# Shaping a minibinder against FlgN

The target is the FlgN protein from Eubacteriales.

Target sequence: MDKNYLEVMLQSLEKKNALLDKILEKSRQQEQDLNNPELSADDFNALVREKAGLIESLTRLDRGFQSVYNKIKAQLEYNRQQYKKEIAAMQHQIREIMDKSNAIQAQEARNKQLAQKKFSGIRDKVKQVRNSQKVVNQYYNNMMKVNYVDSQFLDSKK

Starting binder: MEIIVKKTEVTVSKDVKYLFIVFDGGRYEVRKLTKDGEETVVYRGNNENLARLALVKKILNFLSED

Predicted complex (target, then binder):
Amino acid sequence: MDKNYLEVMLQSLEKKNALLDKILEKSRQQEQDLNNPELSADDFNALVREKAGLIESLTRLDRGFQSVYNKIKAQLEYNRQQYKKEIAAMQHQIREIMDKSNAIQAQEARNKQLAQKKFSGIRDKVKQVRNSQKVVNQYYNNMMKVNYVDSQFLDSKK
Amino acid sequence: MEIIVKKTEVTVSKDVKYLFIVFDGGRYEVRKLTKDGEETVVYRGNNENLARLALVKKILNFLSED
Repeated sequence: MDKNYLEVMLQSLEKKNALLDKILEKSRQQEQDLNNPELSADDFNALVREKAGLIESLTRLDRGFQSVYNKIKAQLEYNRQQYKKEIAAMQHQIREIMDKSNAIQAQEARNKQLAQKKFSGIRDKVKQVRNSQKVVNQYYNNMMKVNYVDSQFLDSKK
Repeated sequence: MEIIVKKTEVTVSKDVKYLFIVFDGGRYEVRKLTKDGEETVVYRGNNENLARLALVKKILNFLSED
């Protein structure tokens, strides 16, 4: 009688991990390109567009996540021994997603610095790198926030 | 000053709850709430899906421990 929502959830997490691998690969390629004195503007701009497209794919994938999880939540809570392997697989996929999100943020910050150095005085190119970083950061933001506010959080009772 | 737009509570044991908090402007937090009333932020970010994954990860950790 069980719906195959658990399999749908795992497939969604695996697809997200694969997209994150592609984004990280493109972000690392962007670092190599920024260090290459022979980089063409066309090749650089193509890479920027590729990353934006991958983020759009992630955004679409994410729209269904909460609905699927809500459908399997009670099943996992009441039958966790039956689904022990699936729970472990989800834990693995989520850990990988979080690790890759941190790696992407760090790589994008490095790419920003390299672009500012490489394109000093060429504002449009630095802006293109910043816009690419903004798209990725808007998706993954603040895993590495410098000034984490640990005691200043607003309470819902307000 | 940030305004809480939505707050969802998930009880994982008699001693521990998790809060999913949405702020205006698109910021998200996951907090651990213990029996003695202590709230600790365990995730903060601007990506709703990553925040929900952080919450799901905490729930799955409790399910796998029991």

All structures and binding effects here come from computation rather than measurement.

## The binder helix and its flanks

Round 1. In the modelling, N46Q with N61R appears inconsequential for binding. In the binder's loop, Gln46 rests against target Asn141 as Asn46 does. On its helix, Asn61's hydrogen bond to target Gln91 dwindles to a glancing contact as the pose shifts, suggesting that this bond is dispensable. The starting binder remains the parent sequence.

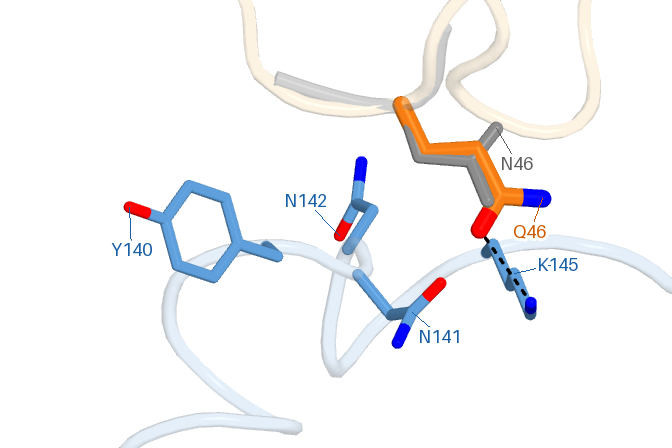
N46Q near target Tyr140 and Asn141, with the old binder laid onto the new pose (old side chain gray, new orange, target residues blue). Each close-up shows one of several predicted models, with close polar atoms joined by dashes; the text goes by what most predictions agree on, which may be fewer bonds.

Round 2. N49E with L63I may render the binder far less potent than the parent sequence in predicted binding. No reliable pose emerges. In the parent helix, Asn49 hydrogen-bonds to target Lys16 and Asp62, while Leu63 meets target Leu76, Glu77 and Arg80. Glutamate could repel Asp62, though neither swap is tested alone.

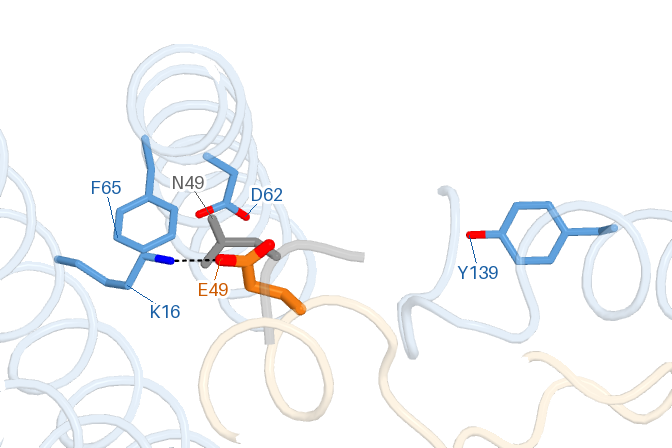
N49E beside target Lys16, Asp62 and Phe65.

Round 3. Against the parent sequence, V41M, R52Y and L60V are predicted to leave a much poorer binder, with no dependable placement. The binder's strand residue Val41 has no steady contact to lose. On the helix, however, Arg52 hydrogen-bonds to target Gln66, and Leu60 nestles against target Ile87, Met90 and Gln91, which a shorter valine may struggle to reach.

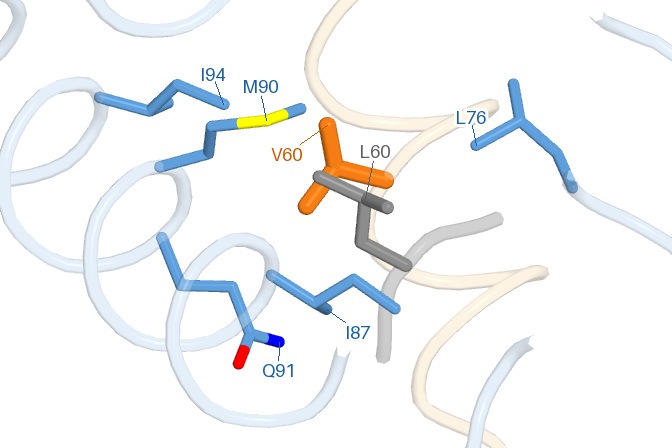
L60V among target Ile87, Met90 and Gln91.

Round 4. F23Y, R44Q and L63N together appear neutral for computed binding. On the binder's strands, position 23 stays off the interface and position 44 loses faint contact with target Tyr148 and Val149. Asn63 only grazes target Arg80, giving up leucine's broader contact. The shifted pose may compensate, adding backbone hydrogen bonds from binder Asn47 to target Tyr140 and binder Ile59 to target Arg80. The parent sequence stays.

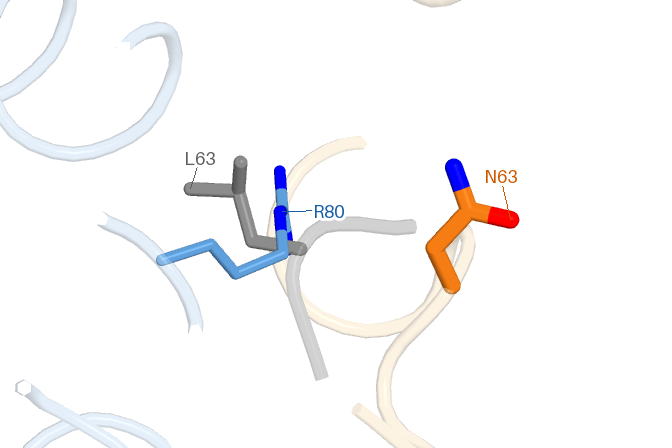
L63N near target Arg80, with the old binder laid onto the new pose.

Round 5. R27K, R52Q and S64D may make the binder much less potent than the parent sequence, according to predictions that yield no clear pose. The binder's loop residue Arg27 has no steady partner, but its helix residues Arg52 and Ser64 hydrogen-bond to target Gln66 and Gln91, respectively. Disturbing those bonds is one possible cause.

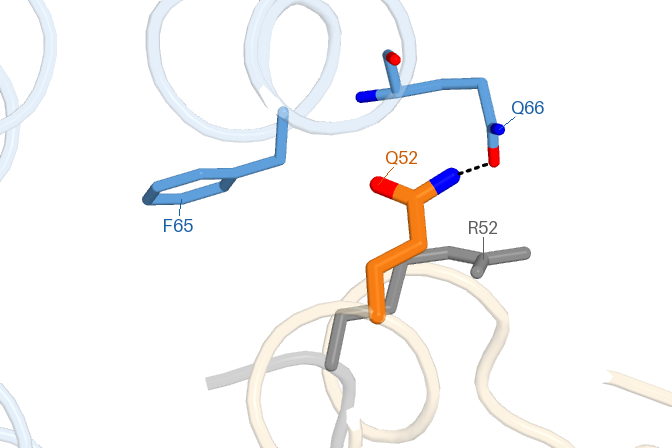
R52Q beside target Phe65 and Gln66.

## The binder's strands, loops and helix face

Round 6. Against the parent sequence, R44K, L55Y and N61D are predicted to give a better binder. Where Arg44 only brushes the target, Lys44 lies against target Leu154 and bonds backbone to backbone with target Gln152. Such a bond needs no particular side chain, so it may reflect the accompanying shift in pose. On the helix, Asp61 preserves the hydrogen bond to target Gln91, and position 55 still lacks steady contact. All three swaps carry forward.

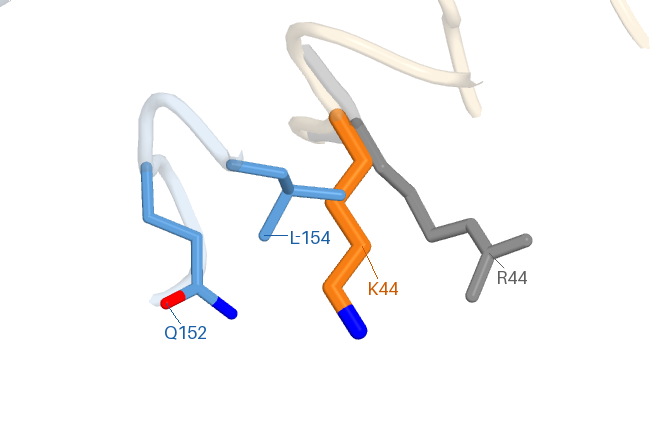
R44K with target Gln152 and Leu154, the old binder laid onto the new pose.

Round 7. N47M, L50I and V56A appear strongly detrimental to predicted binding. The binder's previously idle loop position 47 reaches target Gln105, and helix position 50 stays against target Ser101. Ala56 keeps target Tyr69 but trades Ile94 for Phe65, while binder Leu60 loses target Leu76. A smaller side chain at 56 may seat the helix less snugly.

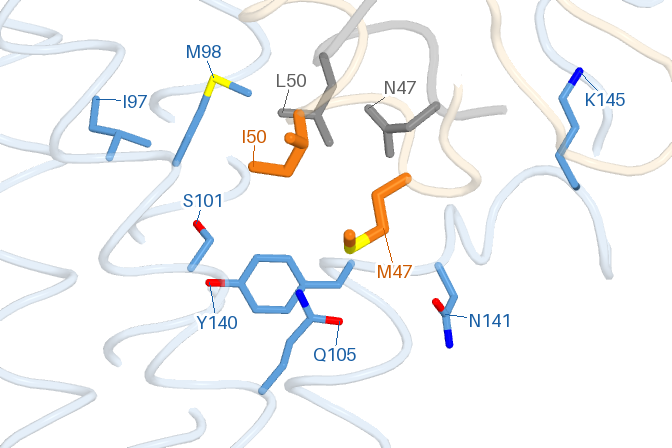
L50I and N47M near target Ser101 and Gln105.

Round 8. E9I, N47F and D61M may leave modelled potency far below that of the parent sequence. Phe47 gains contacts with target Gln105, Tyr140 and Asn141, while strand position 9 remains marginal. However, Met61 cannot keep the hydrogen bond to target Gln91, and binder Asn49 leaves target Asp62 as the pose shifts. Added hydrophobic contact evidently guarantees nothing.

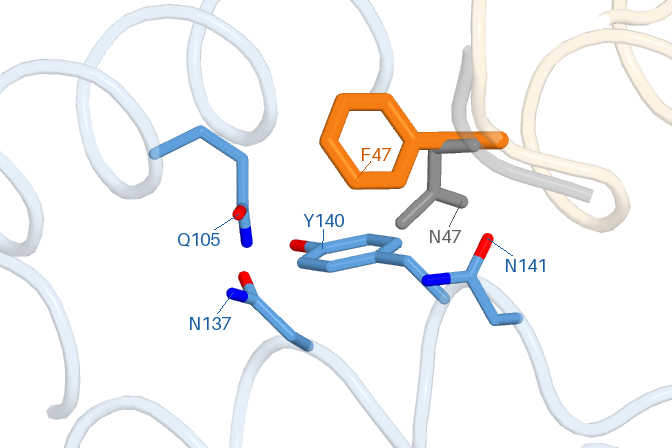
N47F near target Gln105, Tyr140 and Asn141, with the old binder laid onto the new pose.

Round 9. Against the parent sequence, the helix swaps R52N, L53I and S64Y are predicted to leave a far poorer binder, without a trustworthy pose. They replace the binder's hydrogen-bond partners for target Gln66 and Gln91, and reshape the leucine lying against target Phe65, Ile94 and Ile97. Isoleucine's branching near the backbone or tyrosine's bulk could spoil the fit.

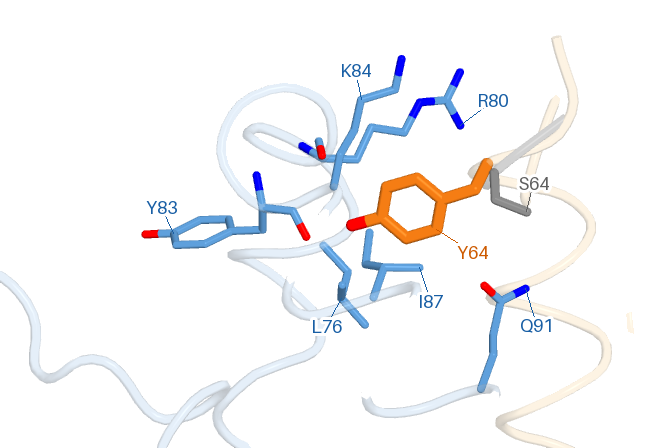
S64Y near target Arg80, Ile87 and Gln91, with the variant laid onto the earlier pose.

Round 10. V42T, L60S and D66F appear highly detrimental to computed binding, and no convincing complex forms. In the parent sequence, strand residue Val42 pairs its backbone with target Leu154, and terminal Asp66 makes a salt bridge to target Arg80. Phenylalanine cannot form that bridge, and a small polar serine at 60 probably suits target Leu76, Ile87 and Met90 poorly.

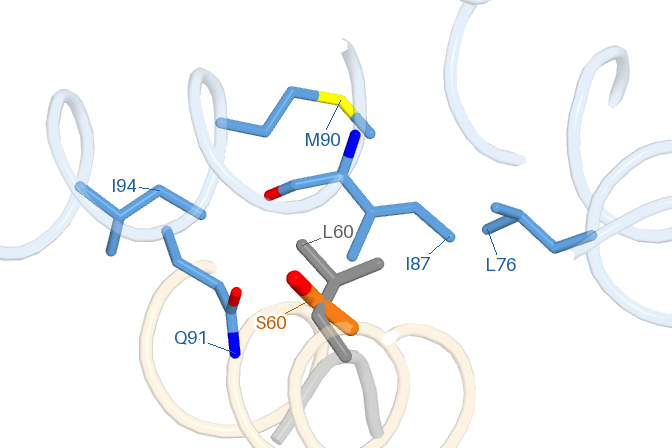
L60S among target Leu76, Ile87 and Met90, with the variant laid onto the earlier pose.

Round 11. V42I, N47Y and K57E may render the binder much less potent than the parent sequence, as modelled. On the helix, Glu57 retains lysine's contact with target Ile94 and adds a salt bridge to target Arg95. Tyr47 finds no steady partner, and Ile42 loses valine's hold on target Leu154 and Asp155. Losing that strand pairing may outweigh the new charge pair.

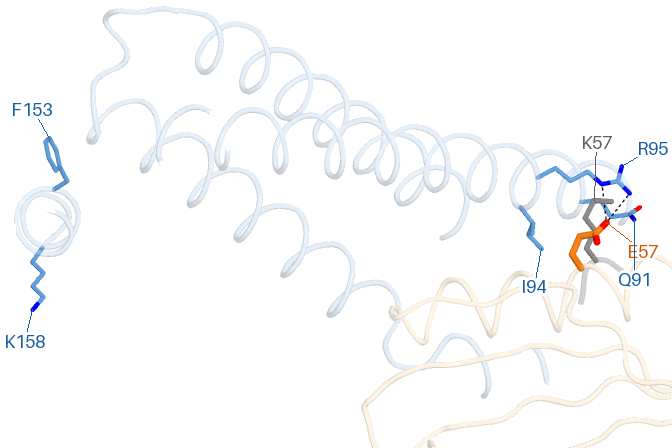
K57E beside target Ile94 and Arg95.

## Around target Gln91 and Ile94

Round 12. Against the parent sequence, the helix swaps N49L, L60Y and E65R are predicted to produce a much poorer binder. It docks differently, with Tyr60 leaving leucine's site for target Leu13, Lys16, Phe65, Ile94 and Met98. Leu49 exchanges a hydrogen bond to target Asp62 for contact with target Ile55. Position 65 loses its salt bridge to target Lys157 and brings a positive charge near target Arg80, which is probably unfavorable.

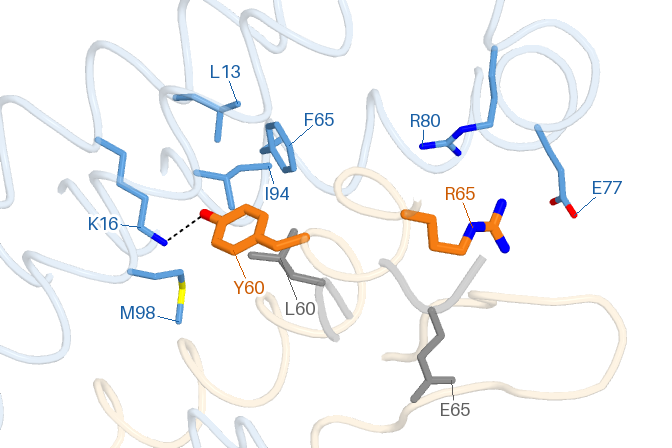
L60Y and E65R with target Lys16, Phe65 and Arg80, the old binder laid onto the new pose.

Round 13. L50A with L60A appears severely detrimental to modelled binding, leaving the binder's placement uncertain. The parent's Leu50 touches target Ser101, and its Leu60 spans target Leu76, Ile87, Met90 and Gln91. Alanine suits helices, so lost side-chain bulk is the likelier cause, although the two effects cannot be separated.

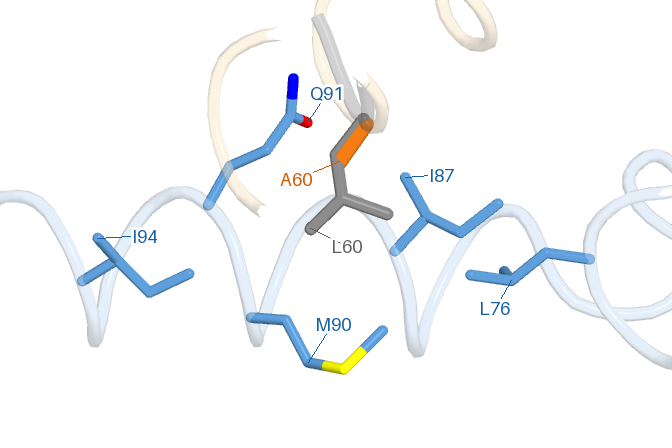
L60A among target Leu76, Ile87 and Met90, with the variant laid onto the earlier pose.

Round 14. K57L with D61L may render the binder more potent than the parent sequence in predicted binding. Lys57 meets only target Ile94, whereas Leu57 also reaches target Gln91 and Phe153, plausibly a better home for an uncharged side chain. Leu61 trades the Gln91 hydrogen bond for contact with target Ser156. The pose shifts, bringing binder Tyr43 against target Val149. Both swaps join the parent sequence.

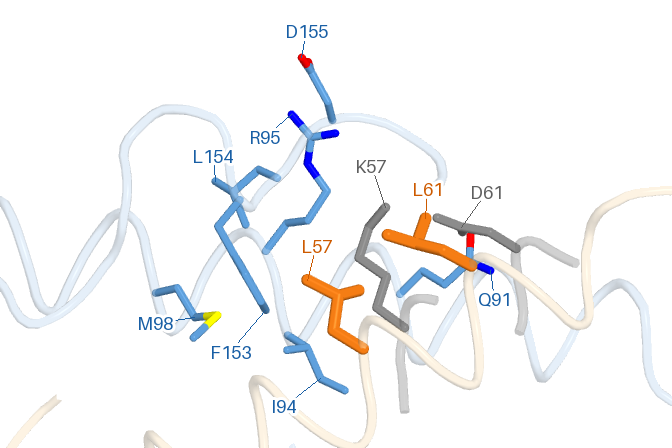
K57L and D61L near target Gln91, Ile94 and Phe153.

Round 15. Against the parent sequence, Y43M and L57M are predicted to leave a poorer binder. On the strand, Met43 meets target Val146 in place of Met98 and Val149. Met57 keeps target Gln91 and Ile94 but exchanges Phe153 for Tyr148, and binder Asn46 loses target Asn141. Flexible methionines may support the target's C-terminal stretch less well.

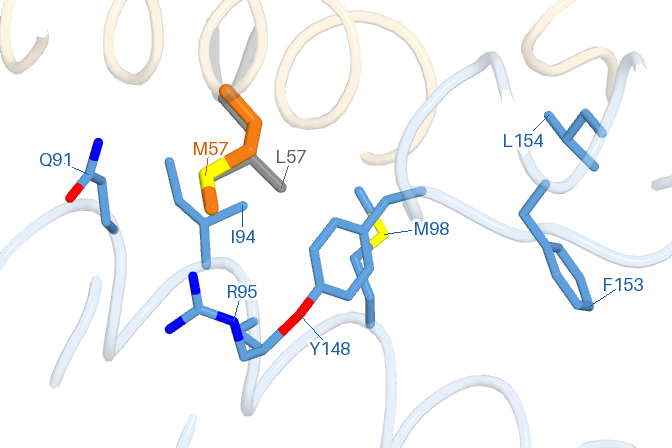
L57M among target Ile94, Tyr148 and Phe153.

Round 16. K44R, L53Y and L60F appear very damaging to predicted binding. Arg44 loses lysine's contact with target Val146. Tyr53 gives up target Ile94 and hydrogen-bonds to target Lys16 and Asp62, while binder Asn49 loses its bond to Lys16. Phe60 reaches target Tyr69, Leu76 and Ile94 but forfeits a backbone hydrogen bond to target Gln91. Despite their new contacts, the rings may fit less well than leucines.

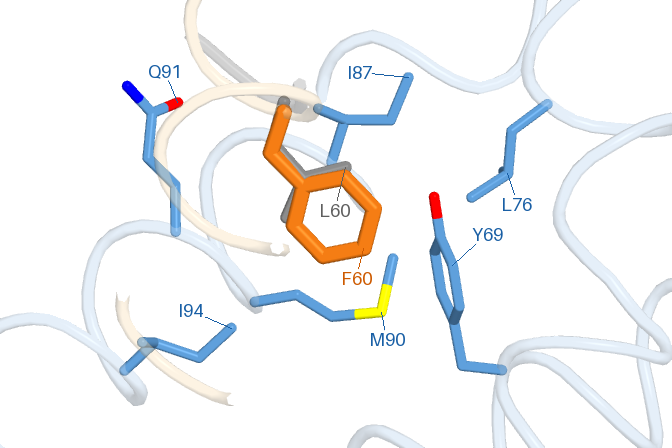
L60F among target Tyr69, Leu76, Gln91 and Ile94.

Round 17. G26E, L61D and L63Y may raise computed potency above that of the parent sequence. Asp61 leaves target Ser156, restores the hydrogen bond to target Gln91 and forms a salt bridge with target Arg95. Tyr63 keeps leucine's contacts with target Leu76 and Glu77, adds Arg80 and Ile87, and hydrogen-bonds to Glu77. A ring with a polar tip seems suited to this mixed surface. Loop position 26 remains without steady contact, and the pose shifts, so no single swap earns the credit. All three are kept.

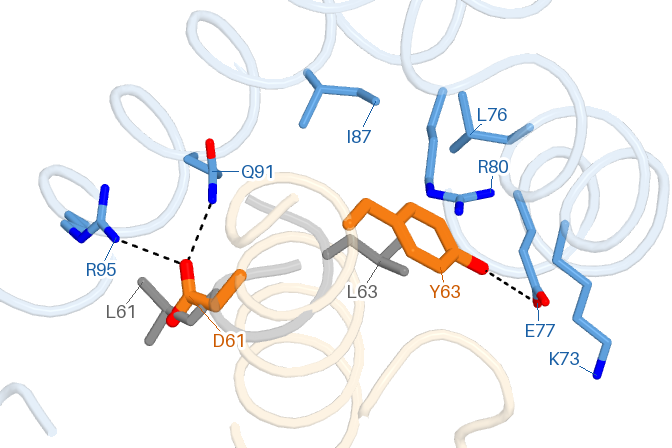
L63Y and L61D with target Glu77, Arg80, Gln91 and Arg95.

## The whole interface

The round 17 design is the best overall and is predicted to bind far better than the start. It carries G26E, R44K, L55Y, K57L, N61D and L63Y.

Final binder: MEIIVKKTEVTVSKDVKYLFIVFDGERYEVRKLTKDGEETVVYKGNNENLARLAYVLKILDFYSED

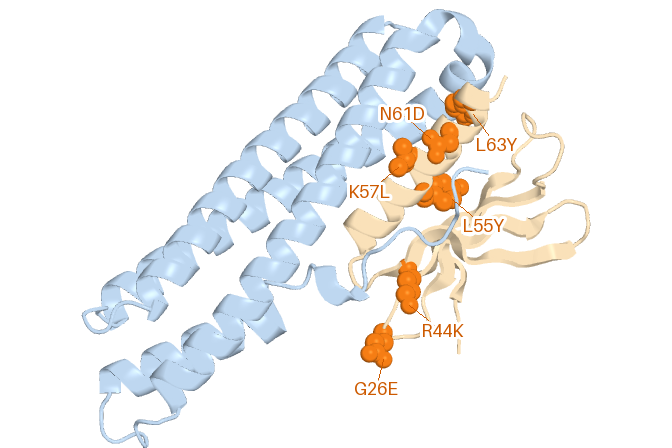
The final complex, with the target pale blue, the binder pale orange and side chains that differ from the start as orange spheres.

The predictions favor a binder helix with a medium-sized aliphatic face. Leu50, Leu53, Val56, Leu57 and Leu60 cover a surface that includes target Phe65, Tyr69, Ile87, Met90, Ile94, Met98 and Phe153. Alongside, binder Val42 and Lys44 pair their backbones with target Leu154 and Gln152, and binder Tyr43 hydrogen-bonds to target Ser151.

At the rim, they favor complementary polar groups: binder Asp61 for target Gln91 and Arg95, Tyr63 for target Glu77, Ser64 for target Gln91, and Asp66 for target Arg80. Position 61 is permissive, since both leucine and aspartate feature in improvements.

Because swaps always come in groups, the cautions are inferences. Every variant replacing binder Leu60, whether with a smaller, polar or aromatic residue, fares far worse, as does every variant altering binder Val42, Asn47, Asn49, Leu50, Arg52, Leu53 or Ser64. The predictions favor preserving the leucine face and the strand pairing over gaining new contacts at their expense.